# Side-chain replacements in a minibinder against a probable phosphoglycerate mutase

The target is a probable phosphoglycerate mutase from an unclassified Streptomyces.

Target sequence: MWTRPSSHLVRRLVSVFSSPLIRAMRTAELAGLTGVQPDPDLVEWDYGGYEGLTAEQIQESRPGWDLWRDGVVAGGTDRPGEQLQQVAARTDAVLDRIRPLLGEGDVAVVAHGHLARVLTVRWLGLDASAACLLGHPHPGTLSFLAVEHGQPVISAWNVP

Starting binder: MKKPLFSKDDEYDPTNLEALMGNLFFFSKYKRKEKNENYLTDEDAYEIYLTAKEKAEEEVKKKQ

Predicted structure:
């Protein structure tokens, strides 16, 4: 059990959802969050056959390759790969679980860079392809998604 | 993008901050300027994030 100066702040969260991946669950633990609910819809984009490669490596055989435009190719059985619309569908499922809770209090989510960009544009009501317009959120940064005058907004993005 | 695409996390790597941490997000129905028992201010959320980041940095340091 963690004891912290900010431990009373985590009790204000009505729910905490996290990707079940170790790095996300560990982030929630280090933040002192409790009651964490693993949500498989929050795992990172399944990059399929491009898993473990950099963009430069992919571009050696596909010049100009871009994830948002070109997507991924199938990998092995355990890495079939996801296209943008599949990632968008599971971010929509997450948002459907979050929205009803927001009348009761704030919700924390721990996820991953590409998934988070899609989740955010879907929160805004934009087509998933708009995710290419958001800067990649680095680990250990703060993002805050809110509502102003009935409109979903990004209140803070990728704050160091 | 200079970093490998990794969607799995078979090996948690406490010597690498990016491999150690995920991304923390907060959702709120209201943008607020004042402290409230049920809702975080931006400063409150920042304290939670900063706590996680400081502890992650300590773990990376210990494993080096």
């Amino acid at each position: 059990m963690w004891t912290r100066p900010s431990s009373h702040l985590v009790r204000r969260l009505v729910s905490v959802f996290s990707s079940p991946l170790i790095r996300a669950m560990r982030t929630a633990e280090l933040a002192g969050l409790t009651g964490v609910q693993p949500d498989p819809d929050l795992v990172e984009w399944d990059y399929g056959g491009y898993e473990g490669l950099t963009a430069e490596q992919i571009q050696e055989s596909r010049p100009g390759w871009d994830l948002w435009r070109d997507g991924v190719v199938a990998g092995g059985t355990d890495r079939p790969g996801e296209q943008l619309q599949q990632v968008a569908a599971r971010t929509d499922a997450v948002l459907d679980r979050i929205r009803p809770l927001l009348g009761e209090g704030d919700v924390a989510v721990v996820a991953h860079g590409h998934l988070a960009r899609v989740l955010t544009v879907r929160w805004l009501g934009l087509d998933a392809s708009a995710a290419c317009l958001l800067g990649h959120p680095h680990p250990g940064t703060l993002s805050f998604l809110a509502v102003e005058h009935g409109q979903p907004v990004i209140s803070a993005w990728n704050v160091p | 993008m200079k970093k490998p695409l990794f969607s799995k996390d078979d090996e948690y790597d406490p010597t690498n901050l990016e491999a150690l941490m995920g991304n923390l997000f907060f959702f709120s129905k209201y943008k607020r300027k004042e402290k409230n028992e049920n809702y975080l201010t931006d400063e409150d959320a920042y304290e939670i994030y900063l706590t996680a980041k400081e502890k992650a940095e300590e773990e990376v340091k210990k494993k080096q």

All structures and outcomes here are computational predictions, with nothing measured in a lab.

## Design 1: K8->A, K29->R, A45->G, A52->V

Together, these replacements are predicted to weaken binding. In the starting binder, K8 rests against target R79, K29 against target L102, and A52 against target L30 and A31. The variant cannot be placed reliably, so its contacts are unknown. Valine may crowd position 52, or glycine may loosen the binder's helix. The starting design remains the current lead.

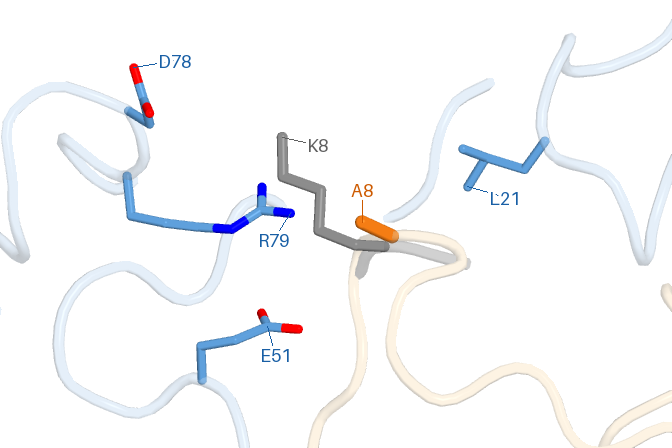
Binder K8->A, with the old side chain gray, the new one orange, and target L21, E51, D78 and R79 blue. Each close-up shows one of several predicted models, with close polar atoms joined by dashes; some don't hold up in repeat predictions, and the text doesn't count them.

## Design 2: S7->Y, S28->G, D44->A, E59->D

Predicted binding is reduced, and the set is dropped. All four original side chains make polar contacts: binder S7 and S28 hydrogen-bond to target E51 and D106, while binder D44 and E59 form salt bridges with target R12 and R26. No dependable structure emerges, but disturbing several such pairings could explain the loss.

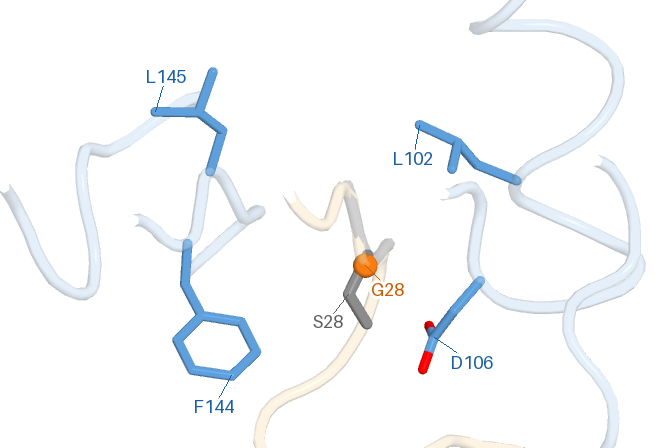
Binder S28->G beside target L102, D106, F144 and L145.

## Design 3: L20->M, F27->I

This pair is predicted to strengthen binding and gives the new current lead. Binder position 20 only grazes the target with either residue. On the binder's strand, I27 keeps phenylalanine's contacts with target I98, V109, W123 and L145, gives up L95 and L119, and adds L102. Nearby, binder F25 trades target P137 and W157 for V109, L119 and L145. The smaller, strand-favoring isoleucine may let both side chains settle better into this hydrophobic region.

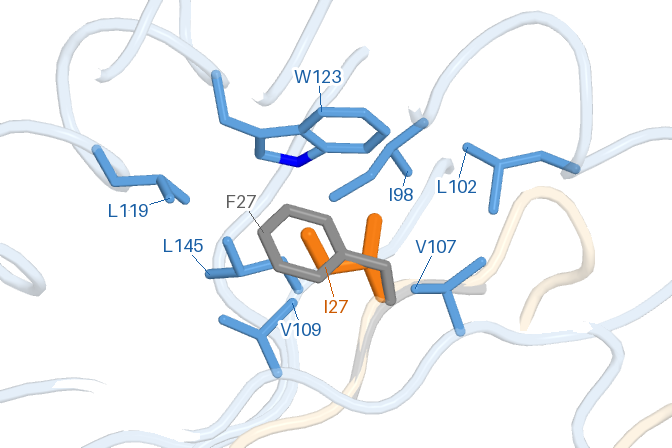
Binder F27->I among target I98, L102, V109, L119, W123 and L145.

## Design 4: S7->H, L24->Y, Y49->L, K55->F

The result is a large predicted loss, so nothing carries forward. In the current lead, binder S7 hydrogen-bonds to target E51, Y49 to the backbone of target G140, and K55 lies against target W2 and L30. The variant has no trustworthy placement. It may lose those hydrogen bonds, and tyrosine may be too bulky for binder position 24, which has many target residues nearby.

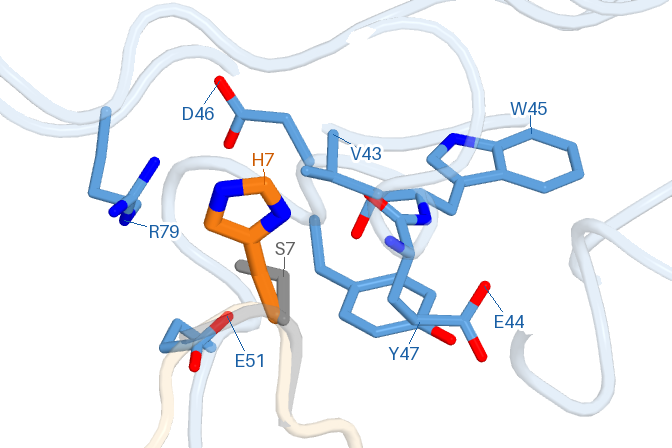
Binder S7->H near target E44, Y47, E51 and R79.

## Design 5: F6->T, D44->E

Predicted binding is essentially unchanged, and the current lead stands. Binder position 6 loses a contact with target G52 but still bonds to target R23 through its backbone, which may be why the ring is dispensable. Binder E44 does what aspartate did, touching target L9 and pairing with R12.

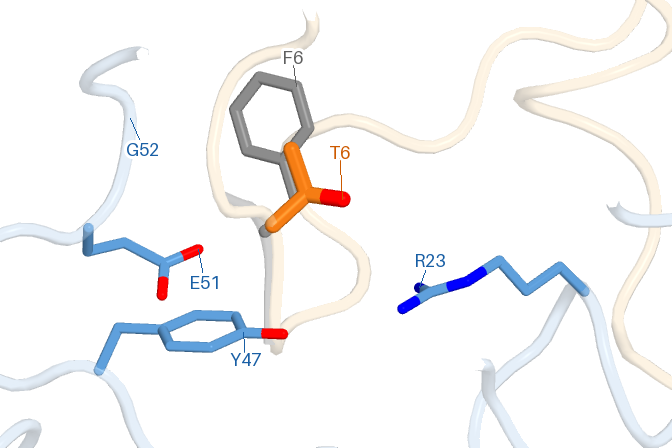
Binder F6->T with target R23, Y47, E51 and G52.

## Design 6: G22->Y, S28->D, K55->R

These replacements are predicted to impair binding severely and are discarded. Binder G22, just before the strand, makes backbone hydrogen bonds to target R23 and T27, and probably has little room for a ring. Aspartate at binder position 28 would put a negative charge beside target D106, serine's hydrogen-bond partner. Both explanations are inferences, since the new complex cannot be modelled with confidence.

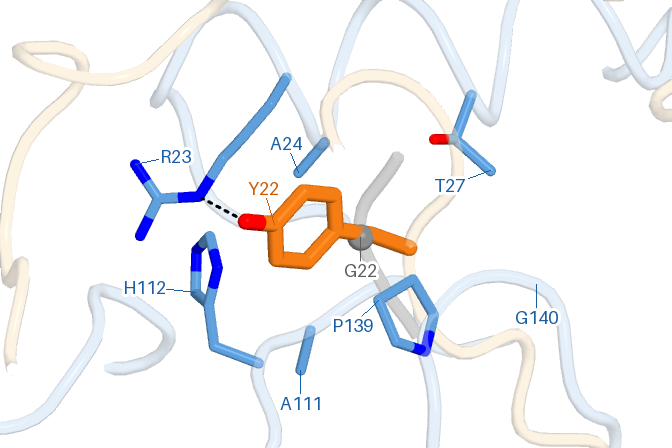
Binder G22->Y amid target R23, A24, T27, H112 and G140.

## Design 7: K8->S, Y49->H

There is no appreciable change in predicted binding, so neither replacement is kept. Binder S8 hydrogen-bonds to target E51 and R79 instead of R23, while binder F6 takes over some of L5's contacts, suggesting that the loop slides. On the helix, H49 bonds to the backbone of target P160 instead of G140. These exchanges appear to balance out.

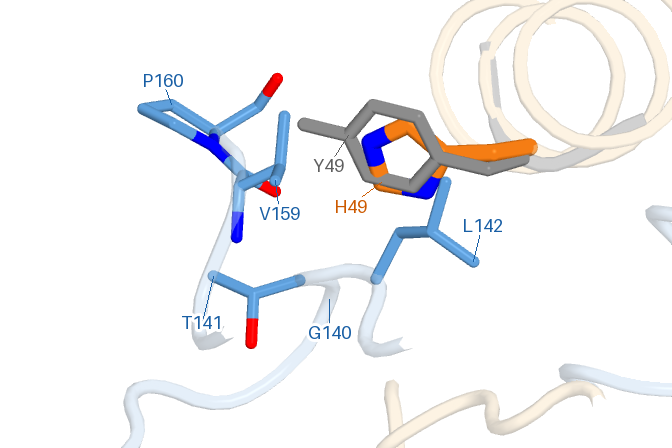
Binder Y49->H next to target G140, T141, L142 and P160.

## Design 8: M20->L, I27->F, E58->K

This combination is predicted to weaken binding, leaving the current lead in place. Binder F27 reclaims target L95 and L119, and binder F25 loses its packing against target V109, L119 and L145. That mirrors design 3 and supports the idea that the two rings compete for space. However, binder K58 also loses glutamate's contact with target W2, so position 27 is not isolated.

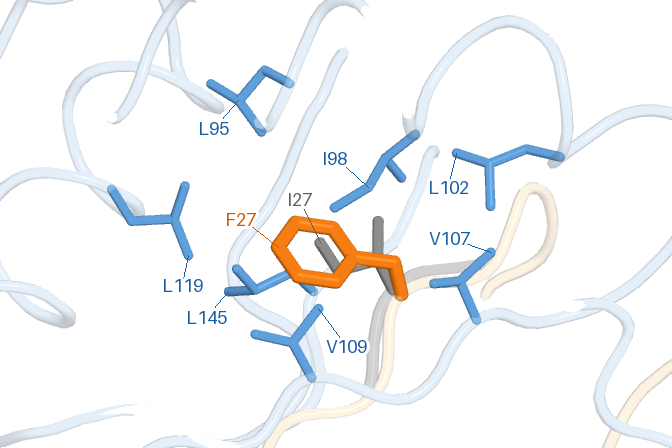
Binder I27->F among target L95, I98, L102, V109, L119 and L145.

## Design 9: D9->M, F25->W, I48->V, E54->A

Predicted binding is sharply reduced, and the design is set aside. Binder F25 is enclosed by target V109, A116, L119, S143 and L145, where tryptophan may not fit. The set also removes the binder D9 side chain that hydrogen-bonds to target I22, and shortens helix residues touching target L9 and W2. Without a reliable structure, the cause stays uncertain.

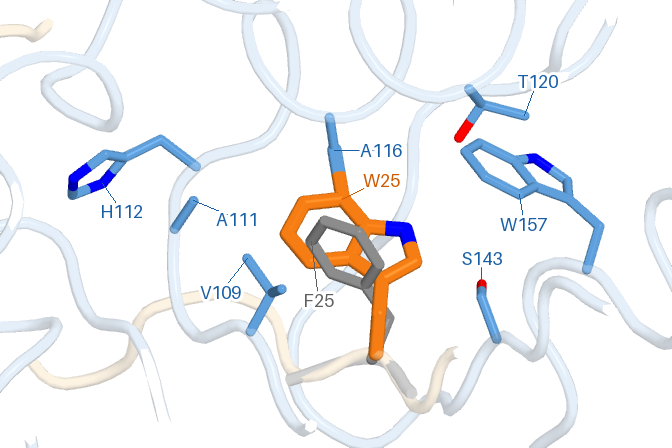
Binder F25->W surrounded by target V109, A116, T120, S143 and W157.

## Design 10: F6->S, K8->S, N38->K, D42->Y

The four bring a predicted gain and all enter the current lead. Both serines preserve backbone hydrogen bonds to target R23. Binder N38 and D42 hardly engage the target, whereas K38 bonds to the backbone of target G103 and touches E104, and Y42 lies against target L142, F144 and A156. An aromatic ring plausibly suits that nonpolar patch better than a carboxylate, though its share of the gain is unknown.

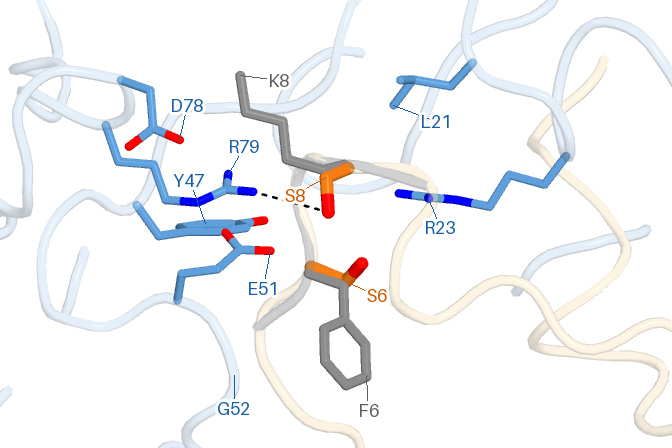
Binder K8->S and F6->S near target R23, Y47, E51, G52 and R79.

## Design 11: L5->N, Y30->F

Predicted binding stays about level, and the pair is not adopted. Binder N5 retains the backbone pairing with target G52 and L53, losing a contact with Y50 but adding a hydrogen bond to L53. Either ring at binder position 30 only brushes target A146 and V147, so the hydroxyl seems to matter little.

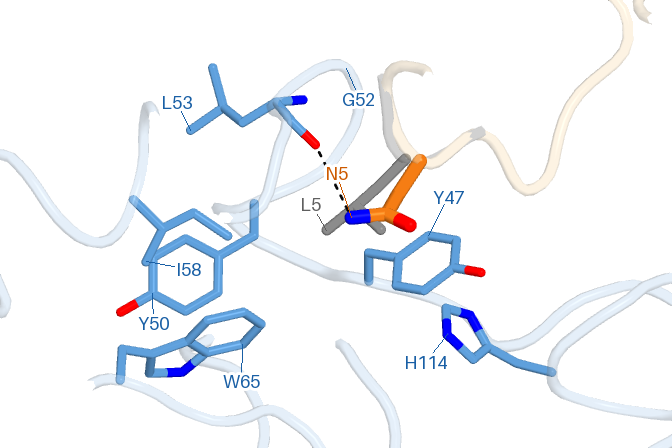
Binder L5->N alongside target Y47, Y50, G52 and L53.

## Design 12: S6->T, L24->M, Y49->H

Predicted binding is improved, making this the current lead. Where binder L24 makes only glancing contacts, M24 reaches target A31 and pairs its backbone with T141 and S143. Binder H49 again swaps a hydrogen bond from target G140 to P160, and binder T6 keeps its bond to target R23. Since T6 and H49 each appeared in neutral designs, a better-seated strand with flexible methionine is the likeliest explanation, although M24 is not tested alone.

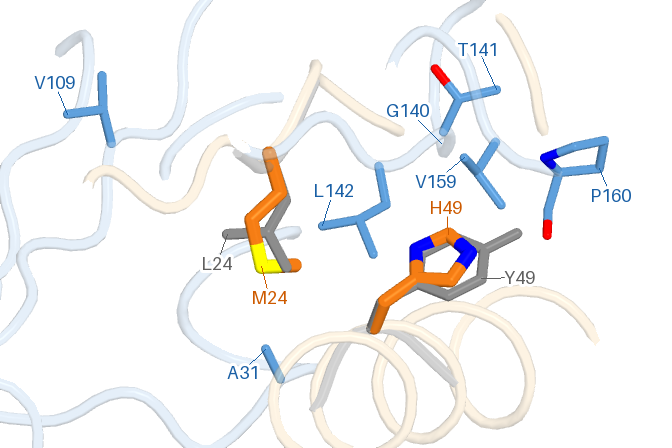
Binder L24->M and Y49->H with target A31, G140, T141, L142 and P160.

## Design 13: P4->K, G22->A, F25->M, D44->E

This set is predicted to improve binding and becomes the current lead. Binder M25 gives up target W157 but adds packing against V109 and L119, perhaps because a flexible chain follows the pocket better than a ring. Binder A22 nestles against target R23 and A24, at the cost of a backbone bond to R23, and neighboring binder N23 gains contacts with target P137 and T141. Binder K4 loses target T54, while binder E44 keeps the salt bridge. The gain may therefore come from positions 22 and 25.

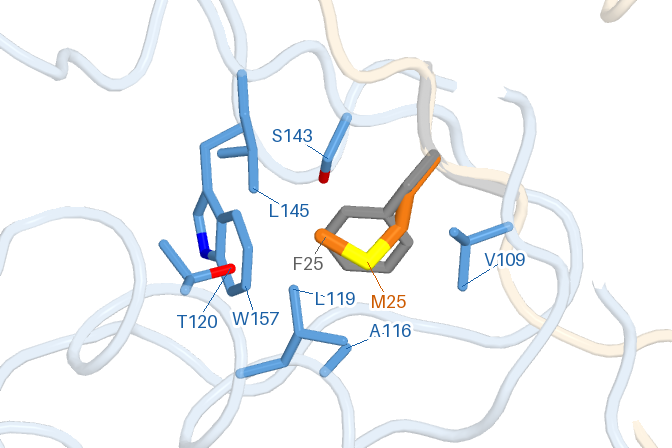
Binder F25->M among target V109, A116, L119, S143, L145 and W157.

## Design 14: M1->L, Y12->L, E44->P

A large loss is predicted, and the current lead is retained. Binder position 1 has no stable target contact either way. Binder Y12 rests on target I22 and R23, which leucine scarcely reaches. Proline at binder position 44 touches target L9 and V10 but forfeits the salt bridge to R12, and it may also distort the helix.

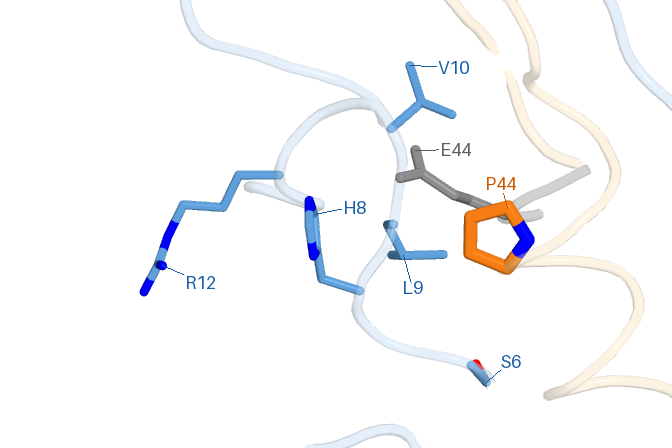
Binder E44->P facing target L9, V10 and R12.

## Design 15: S8->G, A45->V, E47->T

The predicted effect on binding is neutral, so none is carried forward. Binder G8 still offers its backbone to target R23. On the helix, V45 touches target L142 instead of F144, and T47 gains target L9. Hydrogen bonds to target E51 and T141 are lost elsewhere, possibly offsetting any added packing.

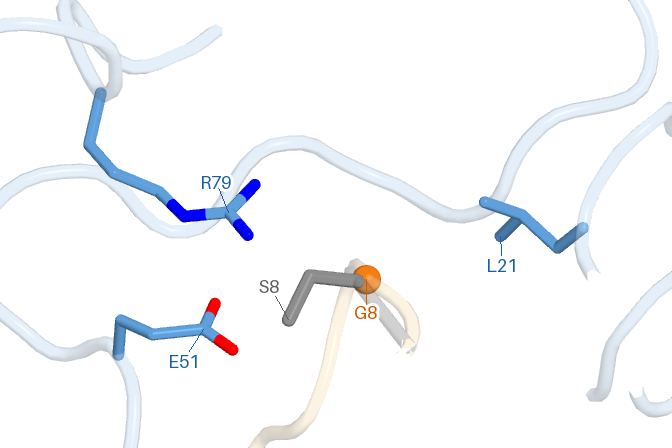
Binder S8->G near target L21, E51 and R79.

## Design 16: Y12->T, M21->R, Y42->L, E54->N

These replacements are predicted to weaken binding greatly and are not kept. Binder T12 no longer holds target I22 and R23, binder R21 loses target P139, and binder L42 loses target L142. Position 54 makes no lasting contact before or after. As in design 14, removing Y12 coincides with binder N23 losing its packing against target H112. The tyrosine may brace this stretch of the binder, although both designs include other replacements.

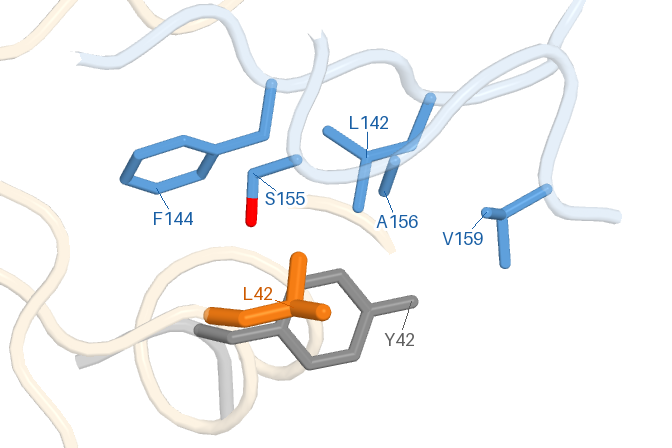
Binder Y42->L beside target L142, F144 and A156.

## The final design and what this target wants

Design 13 is the best overall, combining the replacements from designs 3, 10, 12 and 13. Its interface is modelled confidently, and its predicted binding is far stronger than that of the starting binder.

Final binder: MKKKLTSSDDEYDPTNLEAMMANMMFISKYKRKEKNEKYLTYEEAYEIHLTAKEKAEEEVKKKQ

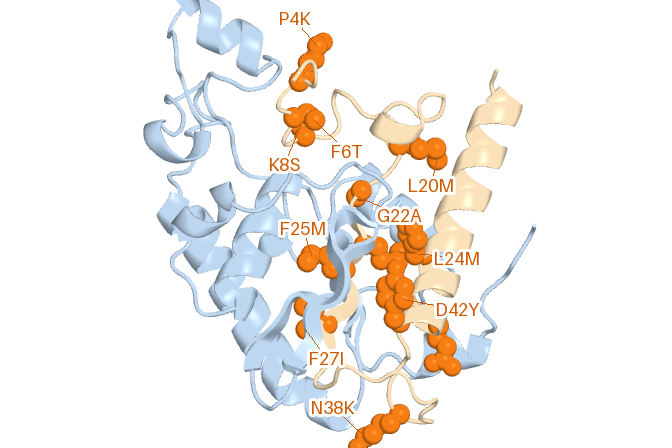
The whole final complex, with the target pale blue, the binder pale orange, and side chains that differ from the start as orange spheres.

The predictions favor a binder built around a strand, positions 23 to 28, whose backbone pairs with target V107 to A111 on one side and T141 to L145 on the other. Flexible or moderately sized hydrophobic side chains suit it: M24, M25 and I27 alongside the unchanged F26. Polar N23 and S28 anchor its ends, and a small residue at 22 leads into it.

In the binder's N-terminal loop, the predictions favor keeping S7 for target E51, D9 for the backbone of target I22, and aromatic Y12 against target I22 and R23. Binder positions 5, 6 and 8 work largely through their backbones and tolerate change. On the helix, the favored residues are tyrosine at 42 against target L142 and F144, either acid at 44 for target R12, and a hydrogen-bonding ring, histidine or tyrosine, at 49.

The predictions argue against bulky rings at binder positions 7, 22 and 24, tryptophan at 25, glycine or aspartate at 28, smaller residues at 12, and alanine or proline at 44. Each of these appears only alongside other replacements, so the individual warnings remain inferences.